Q: The target is a death domain-containing protein from Amphimedon queenslandica, possibly just one domain of it.

Target sequence: TLTIKDLVDIIRVLKDGNFQTTKWLNLGLYLGLIHNDLKVIETNYPRDAERCLRECLAKWLTDDIEATWNKLTIAVGEVGETSVAEYIHV

Starting nanobody: QVQLQESGGGLVQAGGSLRLSCAASGSISSEDNMGWYRQAPGKEREFVAAIYYDGSTYYADSVKGRFTISRDNAKNTVYLQMNSLKPEDTAVYYCAVRDFSRGARRYWGQGTQVTVSS

Predicted structure:
Amino acid sequence: TLTIKDLVDIIRVLKDGNFQTTKWLNLGLYLGLIHNDLKVIETNYPRDAERCLRECLAKWLTDDIEATWNKLTIAVGEVGETSVAEYIHV
Amino acid sequence: QVQLQESGGGLVQAGGSLRLSCAASGSISSEDNMGWYRQAPGKEREFVAAIYYDGSTYYADSVKGRFTISRDNAKNTVYLQMNSLKPEDTAVYYCAVRDFSRGARRYWGQGTQVTVSS
């Protein structure tokens, strides 16, 4: 189970796997976050996709007490980042 | 520290089969994923297959239906059965482990050469 302590590792893995940061909002949706909460993040950090991704993941890790790498990997695949999902697998 | 040792590579005719093995030693979690990558000369290393501790498997599109990944959790060993081999499968095959208990670090074996002749 992942918590906010794992945020740094998650960011590193996504970066190393070349996750497209501009897909952060859709990633948040597939992780189960509410669209309005994601729009607040976007408003707070306009045109800063890297920061938006970080804040999105931080919110997910705070909200989902059963957060897992598998949930993240599935969501990554759902946004069309198949090669990144493969990278996270192994 | 996880140490990985591949075996089973070699020269095979197109249409033939090979089975790769990779034994993991050292500190390894039962929740780690194991898998295979390959690298042909002049190309980037590419994903081939992964297997979770629970037996769930994932394959690159280029190998689906021809390759089968399996693992023996008691021996910490992963296998790659490669059937219907093609010359484009020629590559160095690398065993990999992703250790989610240690920051999702990835460990690599030394690689084993697979050469498929026409």

How does the nanobody sit?

A: The structures and effects described here are all computed, not measured. Each chain is numbered sequentially. The nanobody cups the end of the target chain: its N33, Y37, F47, A50, Y52 and Y58 gather around target H89 and V90. In its CDR3 loop, R98 and R106 hydrogen-bond to the backbone of that stretch, F100 and A104 rest on target W69, and G103 reaches target R12. Each step mutates the template, the best nanobody so far.

Q: Is A96→Q predicted to bind more strongly, more weakly or the same?

A: Much more weakly. A96, at the base of CDR3, only grazes target V90. Glutamine leaves no reliable binding pose, perhaps because a long polar side chain cannot fit there.

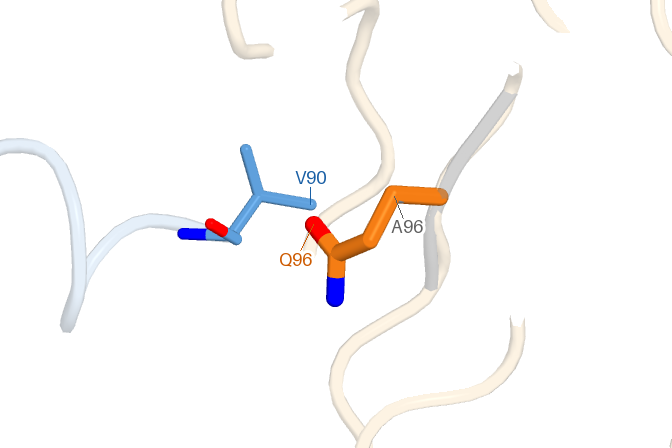
A96→Q laid onto the template's pose near target V90, with the old side chain gray, the new one orange and the target blue. Here and below, any dashes link polar atoms that lie close in one sampled model; only those that persist from model to model count as bonds in the text.

Q: E31→D: keep or toss, going by predicted binding?

A: Either; it is about the same. Neither acid makes lasting target contact from this CDR1 position. Binder Y52 picks up target N70, without evident benefit. The template keeps E31.

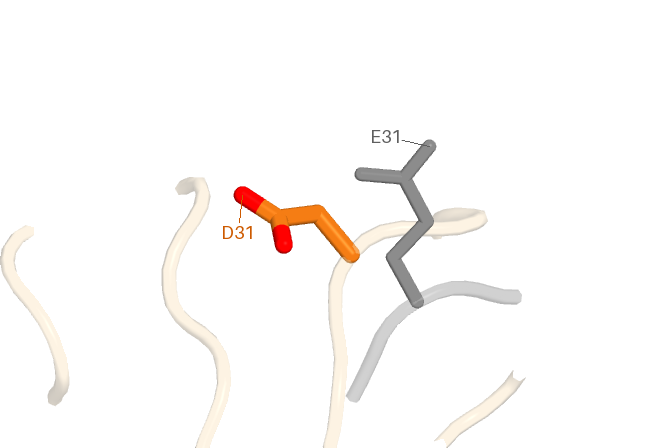
E31→D, with no target residue close enough to draw.

Q: Are V97→M and G103→N together likely to hurt the interaction?

A: No, they are predicted to help. In CDR3, methionine skims target V90 as valine did. Asparagine retains the backbone hydrogen bond to target R12 and adds packing on target D9. Neither can be credited alone, and both enter the template.

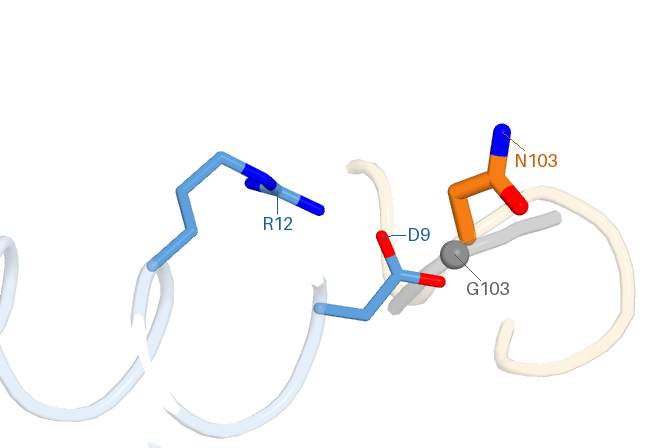
G103→N beside target D9 and R12.

Q: Is Y52→R with R98→S tolerated without loss of affinity?

A: No, predicted affinity falls sharply, and the model finds no dependable pose. Y52, in CDR2, packs on target N70 and H89 and hydrogen-bonds to the latter. R98 bonds to the backbone of target Y87 and I88, probably beyond serine's reach. Either loss could be responsible.

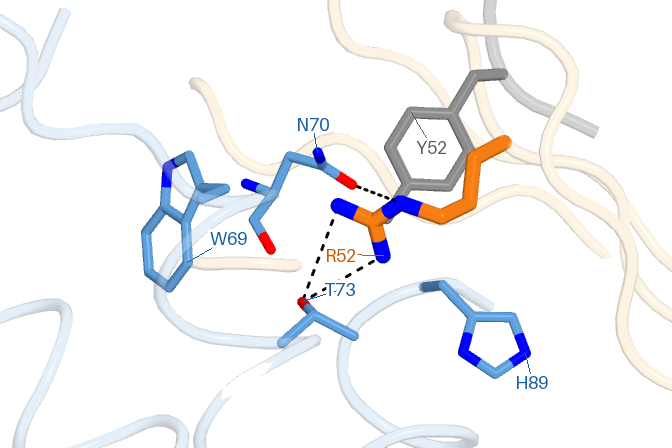
Y52→R near target W69, N70, T73 and H89.

Q: Should I expect Y58→E with N103→G to boost binding?

A: No, expect a steep decline, with no trustworthy pose. In the template, CDR2's Y58 lies against target H89 and hydrogen-bonds to target N70. Glutamate offers charge in place of that ring, while glycine removes the side chain touching target D9.

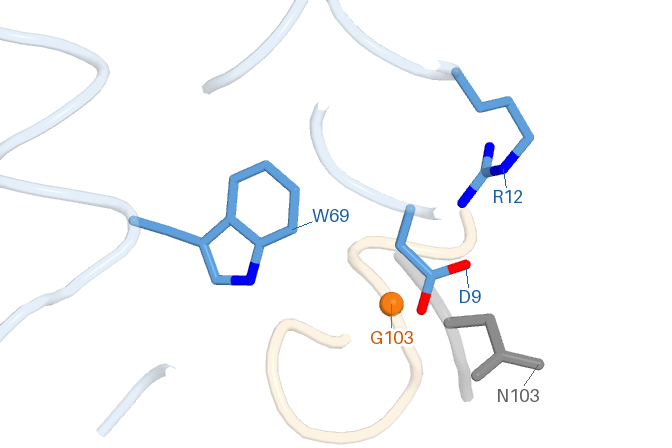
N103→G near target D9, R12 and W69.

Q: Does Y52→I with N103→G give the target a stronger partner than the template?

A: No, a roughly equivalent one in the prediction. Isoleucine still packs on target H89, though without the hydrogen bond, and glycine only brushes target D9. Neither the tyrosine nor the asparagine seems essential. The template stays.

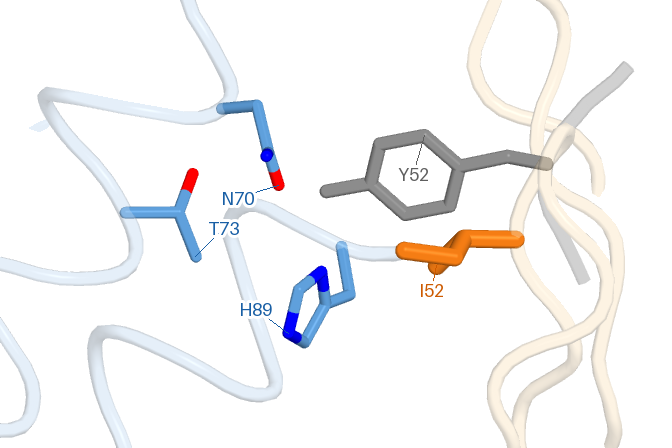
Y52→I near target N70, T73 and H89.

Q: Where does Y58→H with F100→M fall: stronger, weaker or unchanged?

A: Far weaker, as modelled, with no convincing pose. The mutations replace the rings lying on target H89 and W69 with a smaller ring and a flexible chain. Poorer packing at either site could explain it.

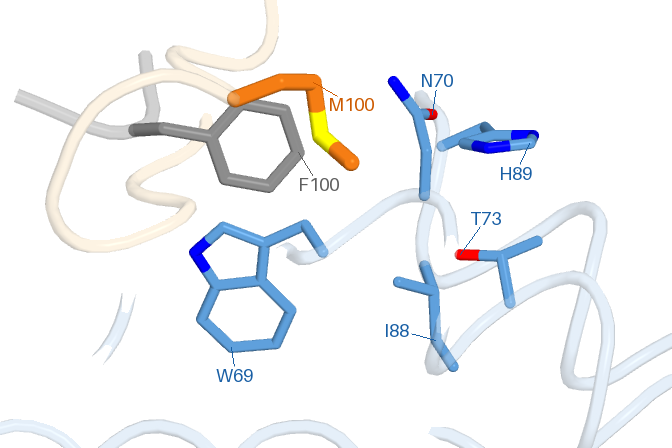
F100→M near target W69, I88 and H89.

Q: Keep or toss A50→M with Y52→N?

A: Toss; predicted binding is much worse and the pose is uncertain. A50, in CDR2, sits against target V90, where methionine may be too bulky. Asparagine also removes the ring on target H89, so the cause is unresolved.

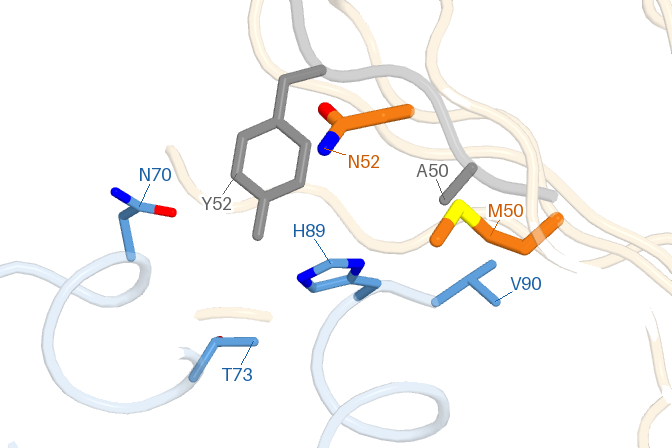
A50→M and Y52→N near target N70, T73, H89 and V90.

Q: Is A104→G likely to hurt?

A: Yes, it is predicted to hurt badly. Alanine's methyl group packs on target W69, while glycine holds no steady contact. Losing that nonpolar patch, and perhaps loosening CDR3, would account for the drop.

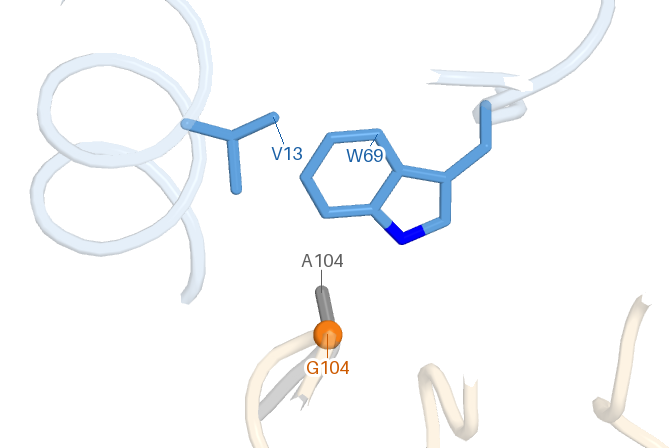
A104→G near target V13 and W69.

Q: Can the nanobody take A96→V and F100→I without losing affinity?

A: No, modelled affinity drops. Valine now packs on target V90, as does binder R98, and isoleucine still meets target W69. But binder Y37 loses its hydrogen bond to target V90, and binder N33 and R98 stop packing on target H89 and Y87, respectively. The new contacts may come at the price of shifting the target's tail.

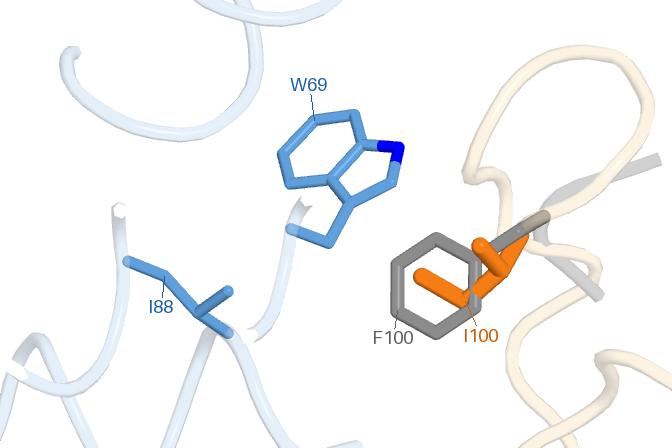
F100→I near target W69 and I88.

Q: Should I expect a boost from Y52→T with N103→G?

A: Yes, a boost is predicted, and both join the template. Threonine hardly reaches target H89, and glycine keeps the backbone bond to target R12. This differs from the Y52→I variant only at 52, so threonine suits that spot better than isoleucine. The contacts do not explain why.

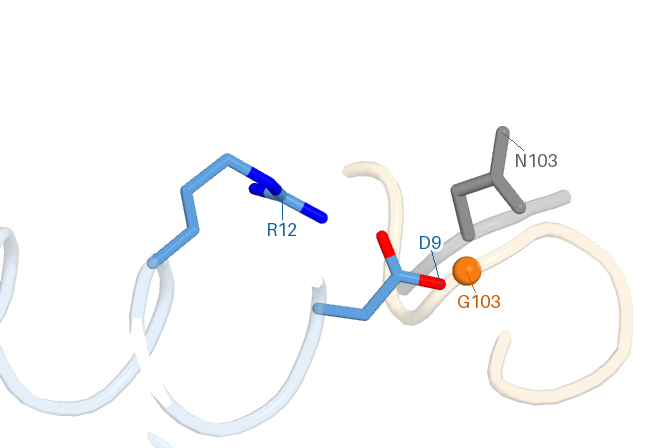
N103→G beside target D9 and R12.

Q: Does M97→E make a stronger partner?

A: No, a far weaker one by prediction, without a reliable pose. Methionine has only glancing contact with target V90. Valine and methionine are both nonpolar, so a charge here may unsettle the base of CDR3.

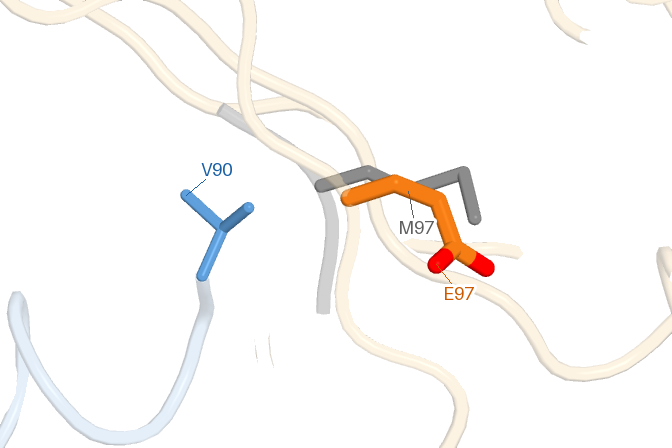
M97→E near target V90.

Q: Sort A104→W: stronger, weaker or no change?

A: Much weaker in the model, and no credible pose emerges. Tryptophan probably overfills the space alanine occupies against target W69. With glycine also costly, the position seems to need a small side chain that still makes contact.

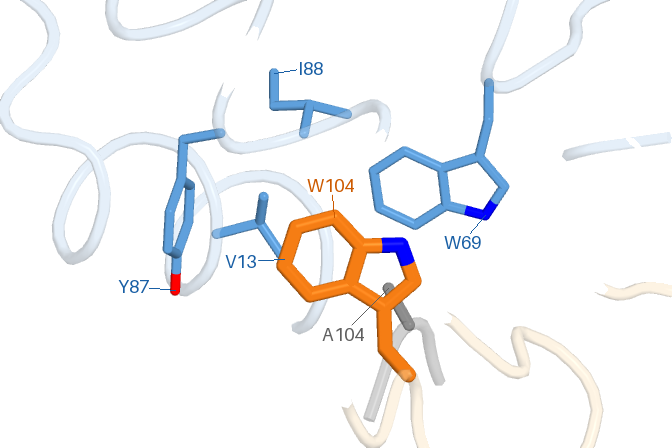
A104→W near target V13, W69, Y87 and I88.

Q: G35→Y with G103→W: keep or toss?

A: Toss; computed binding falls steeply, leaving the pose in doubt. CDR1's G35 lies just within reach of target V90, and G103 bonds through its backbone to target R12. Either large ring could crowd the interface.

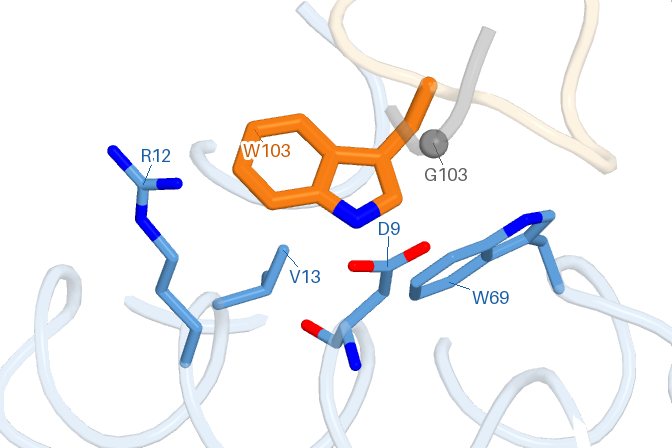
G103→W near target D9, R12, V13 and W69.

Q: Would R106→Q harm the interaction?

A: No, it is expected to help, and it goes into the template. Glutamine preserves the packing on target Y87 and the hydrogen bond to target V90's backbone, and adds a hydrogen bond to target Y87, a plausible source of the gain. Binder R98 trades packing on target I88 for V90 and comes near the like-charged target R12.

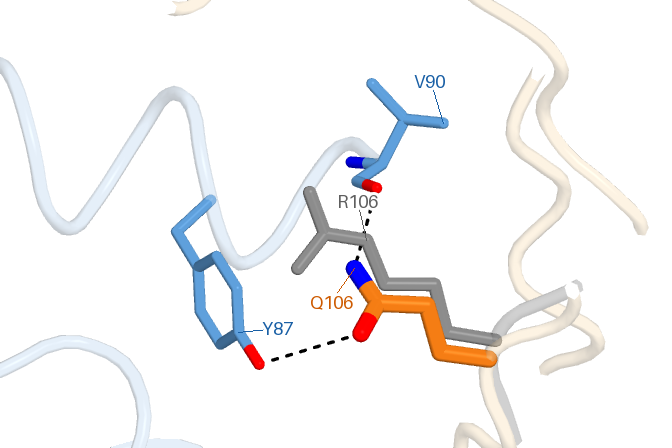
R106→Q beside target Y87 and V90.

Q: Is R98→H tolerated?

A: No, a large loss of affinity is predicted, with no settled pose. Although close to target R12, arginine packs on target Y87 and V90 and bonds to the backbone of target Y87 and I88. Histidine probably lacks the reach and the hydrogen-bond donors to replace it.

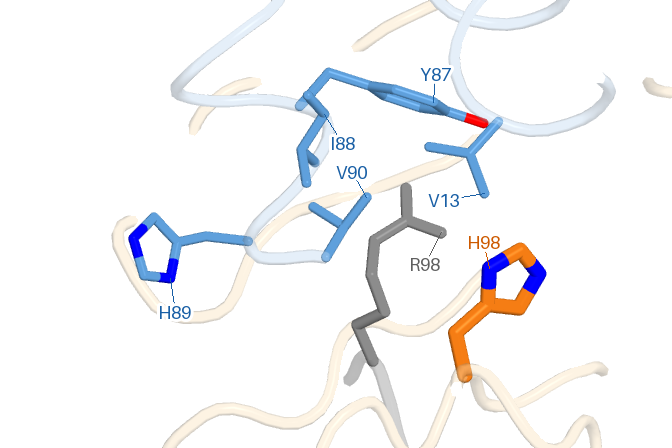
R98→H near target Y87, I88, H89 and V90.

Q: Should R105→E with Q106→R boost binding?

A: No, expect a decline. R105, in CDR3, just brushes target R12, and glutamate forms no lasting contact despite its opposite charge. Restoring R106 forfeits glutamine's bond to target Y87 and could explain the drop alone, even though binder R98 moves away from target R12.

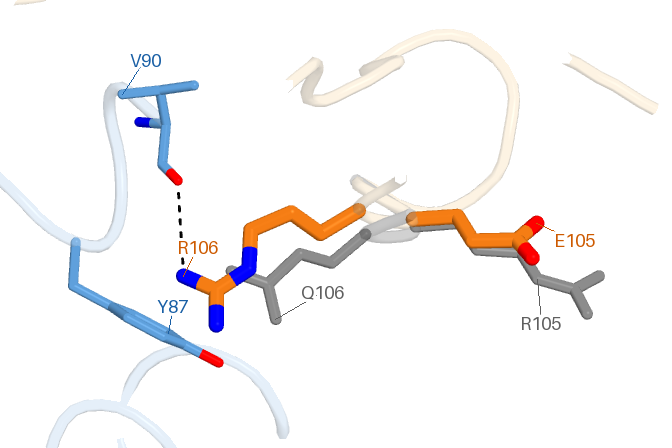
Q106→R and R105→E near target Y87 and V90.

Q: Does Y58→K with Q106→R give the target a stronger partner?

A: No, a much weaker one is predicted. Lysine scarcely meets target H89, where tyrosine packs. R106 bonds to the backbone of target Y87 and V90, and binder R98 regains target I88. The drop exceeds what reversing R106→Q should cost, suggesting the lost ring matters too.

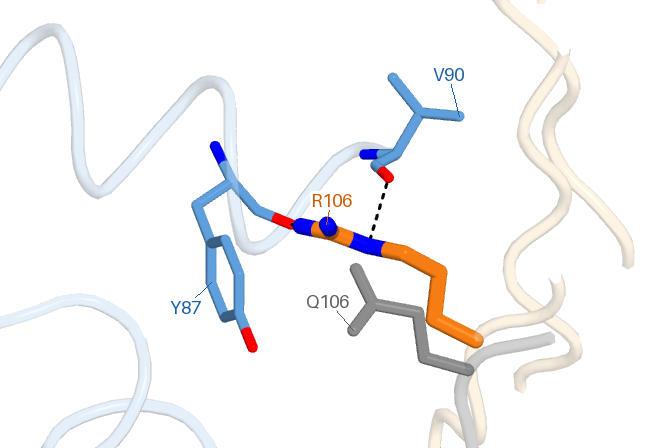
Q106→R near target Y87 and V90.

Q: Which design is best overall?

A: The template carrying Y52→T, V97→M and R106→Q, with glycine back at 103. It has a confidently modelled interface and is predicted to bind far better than the start.

Its sequence: QVQLQESGGGLVQAGGSLRLSCAASGSISSEDNMGWYRQAPGKEREFVAAITYDGSTYYADSVKGRFTISRDNAKNTVYLQMNSLKPEDTAVYYCAMRDFSRGARQYWGQGTQVTVSS

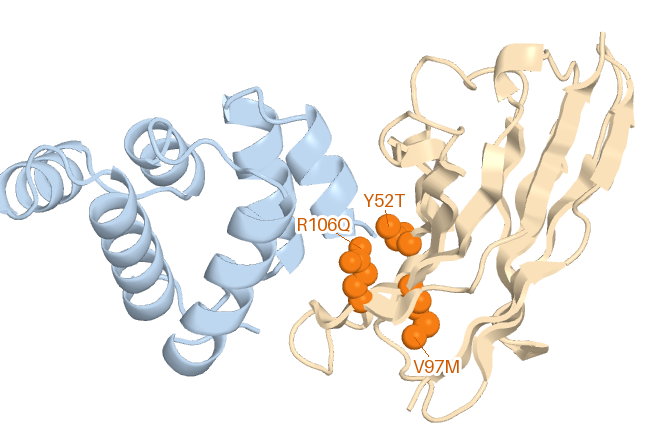
The final complex, with the target pale blue, the binder pale orange and side chains that differ from the start as orange spheres.

Q: What does this target want from a binder?

A: The predictions favor a close fit around target Y87 through V90, backed by nonpolar contact with target W69. On the binder, that means arginine at 98 for backbone hydrogen bonds, glutamine at 106 for target Y87, and alanine at 104 against target W69. The rings of Y58 on target H89 and F100 on target W69 look worth keeping, though neither is changed alone. Binder N33, Y37, F47 and A50 complete the cradle. Threonine suits 52, a nonpolar residue suits 97, and glycine or asparagine at 103 preserves the backbone bond to target R12.

The predictions disfavor glutamine at 96, a negative charge at 97, histidine at 98, and either glycine or tryptophan at 104. Bulk at 35, 50 or 103 is also suspect, although that evidence comes only from paired mutations.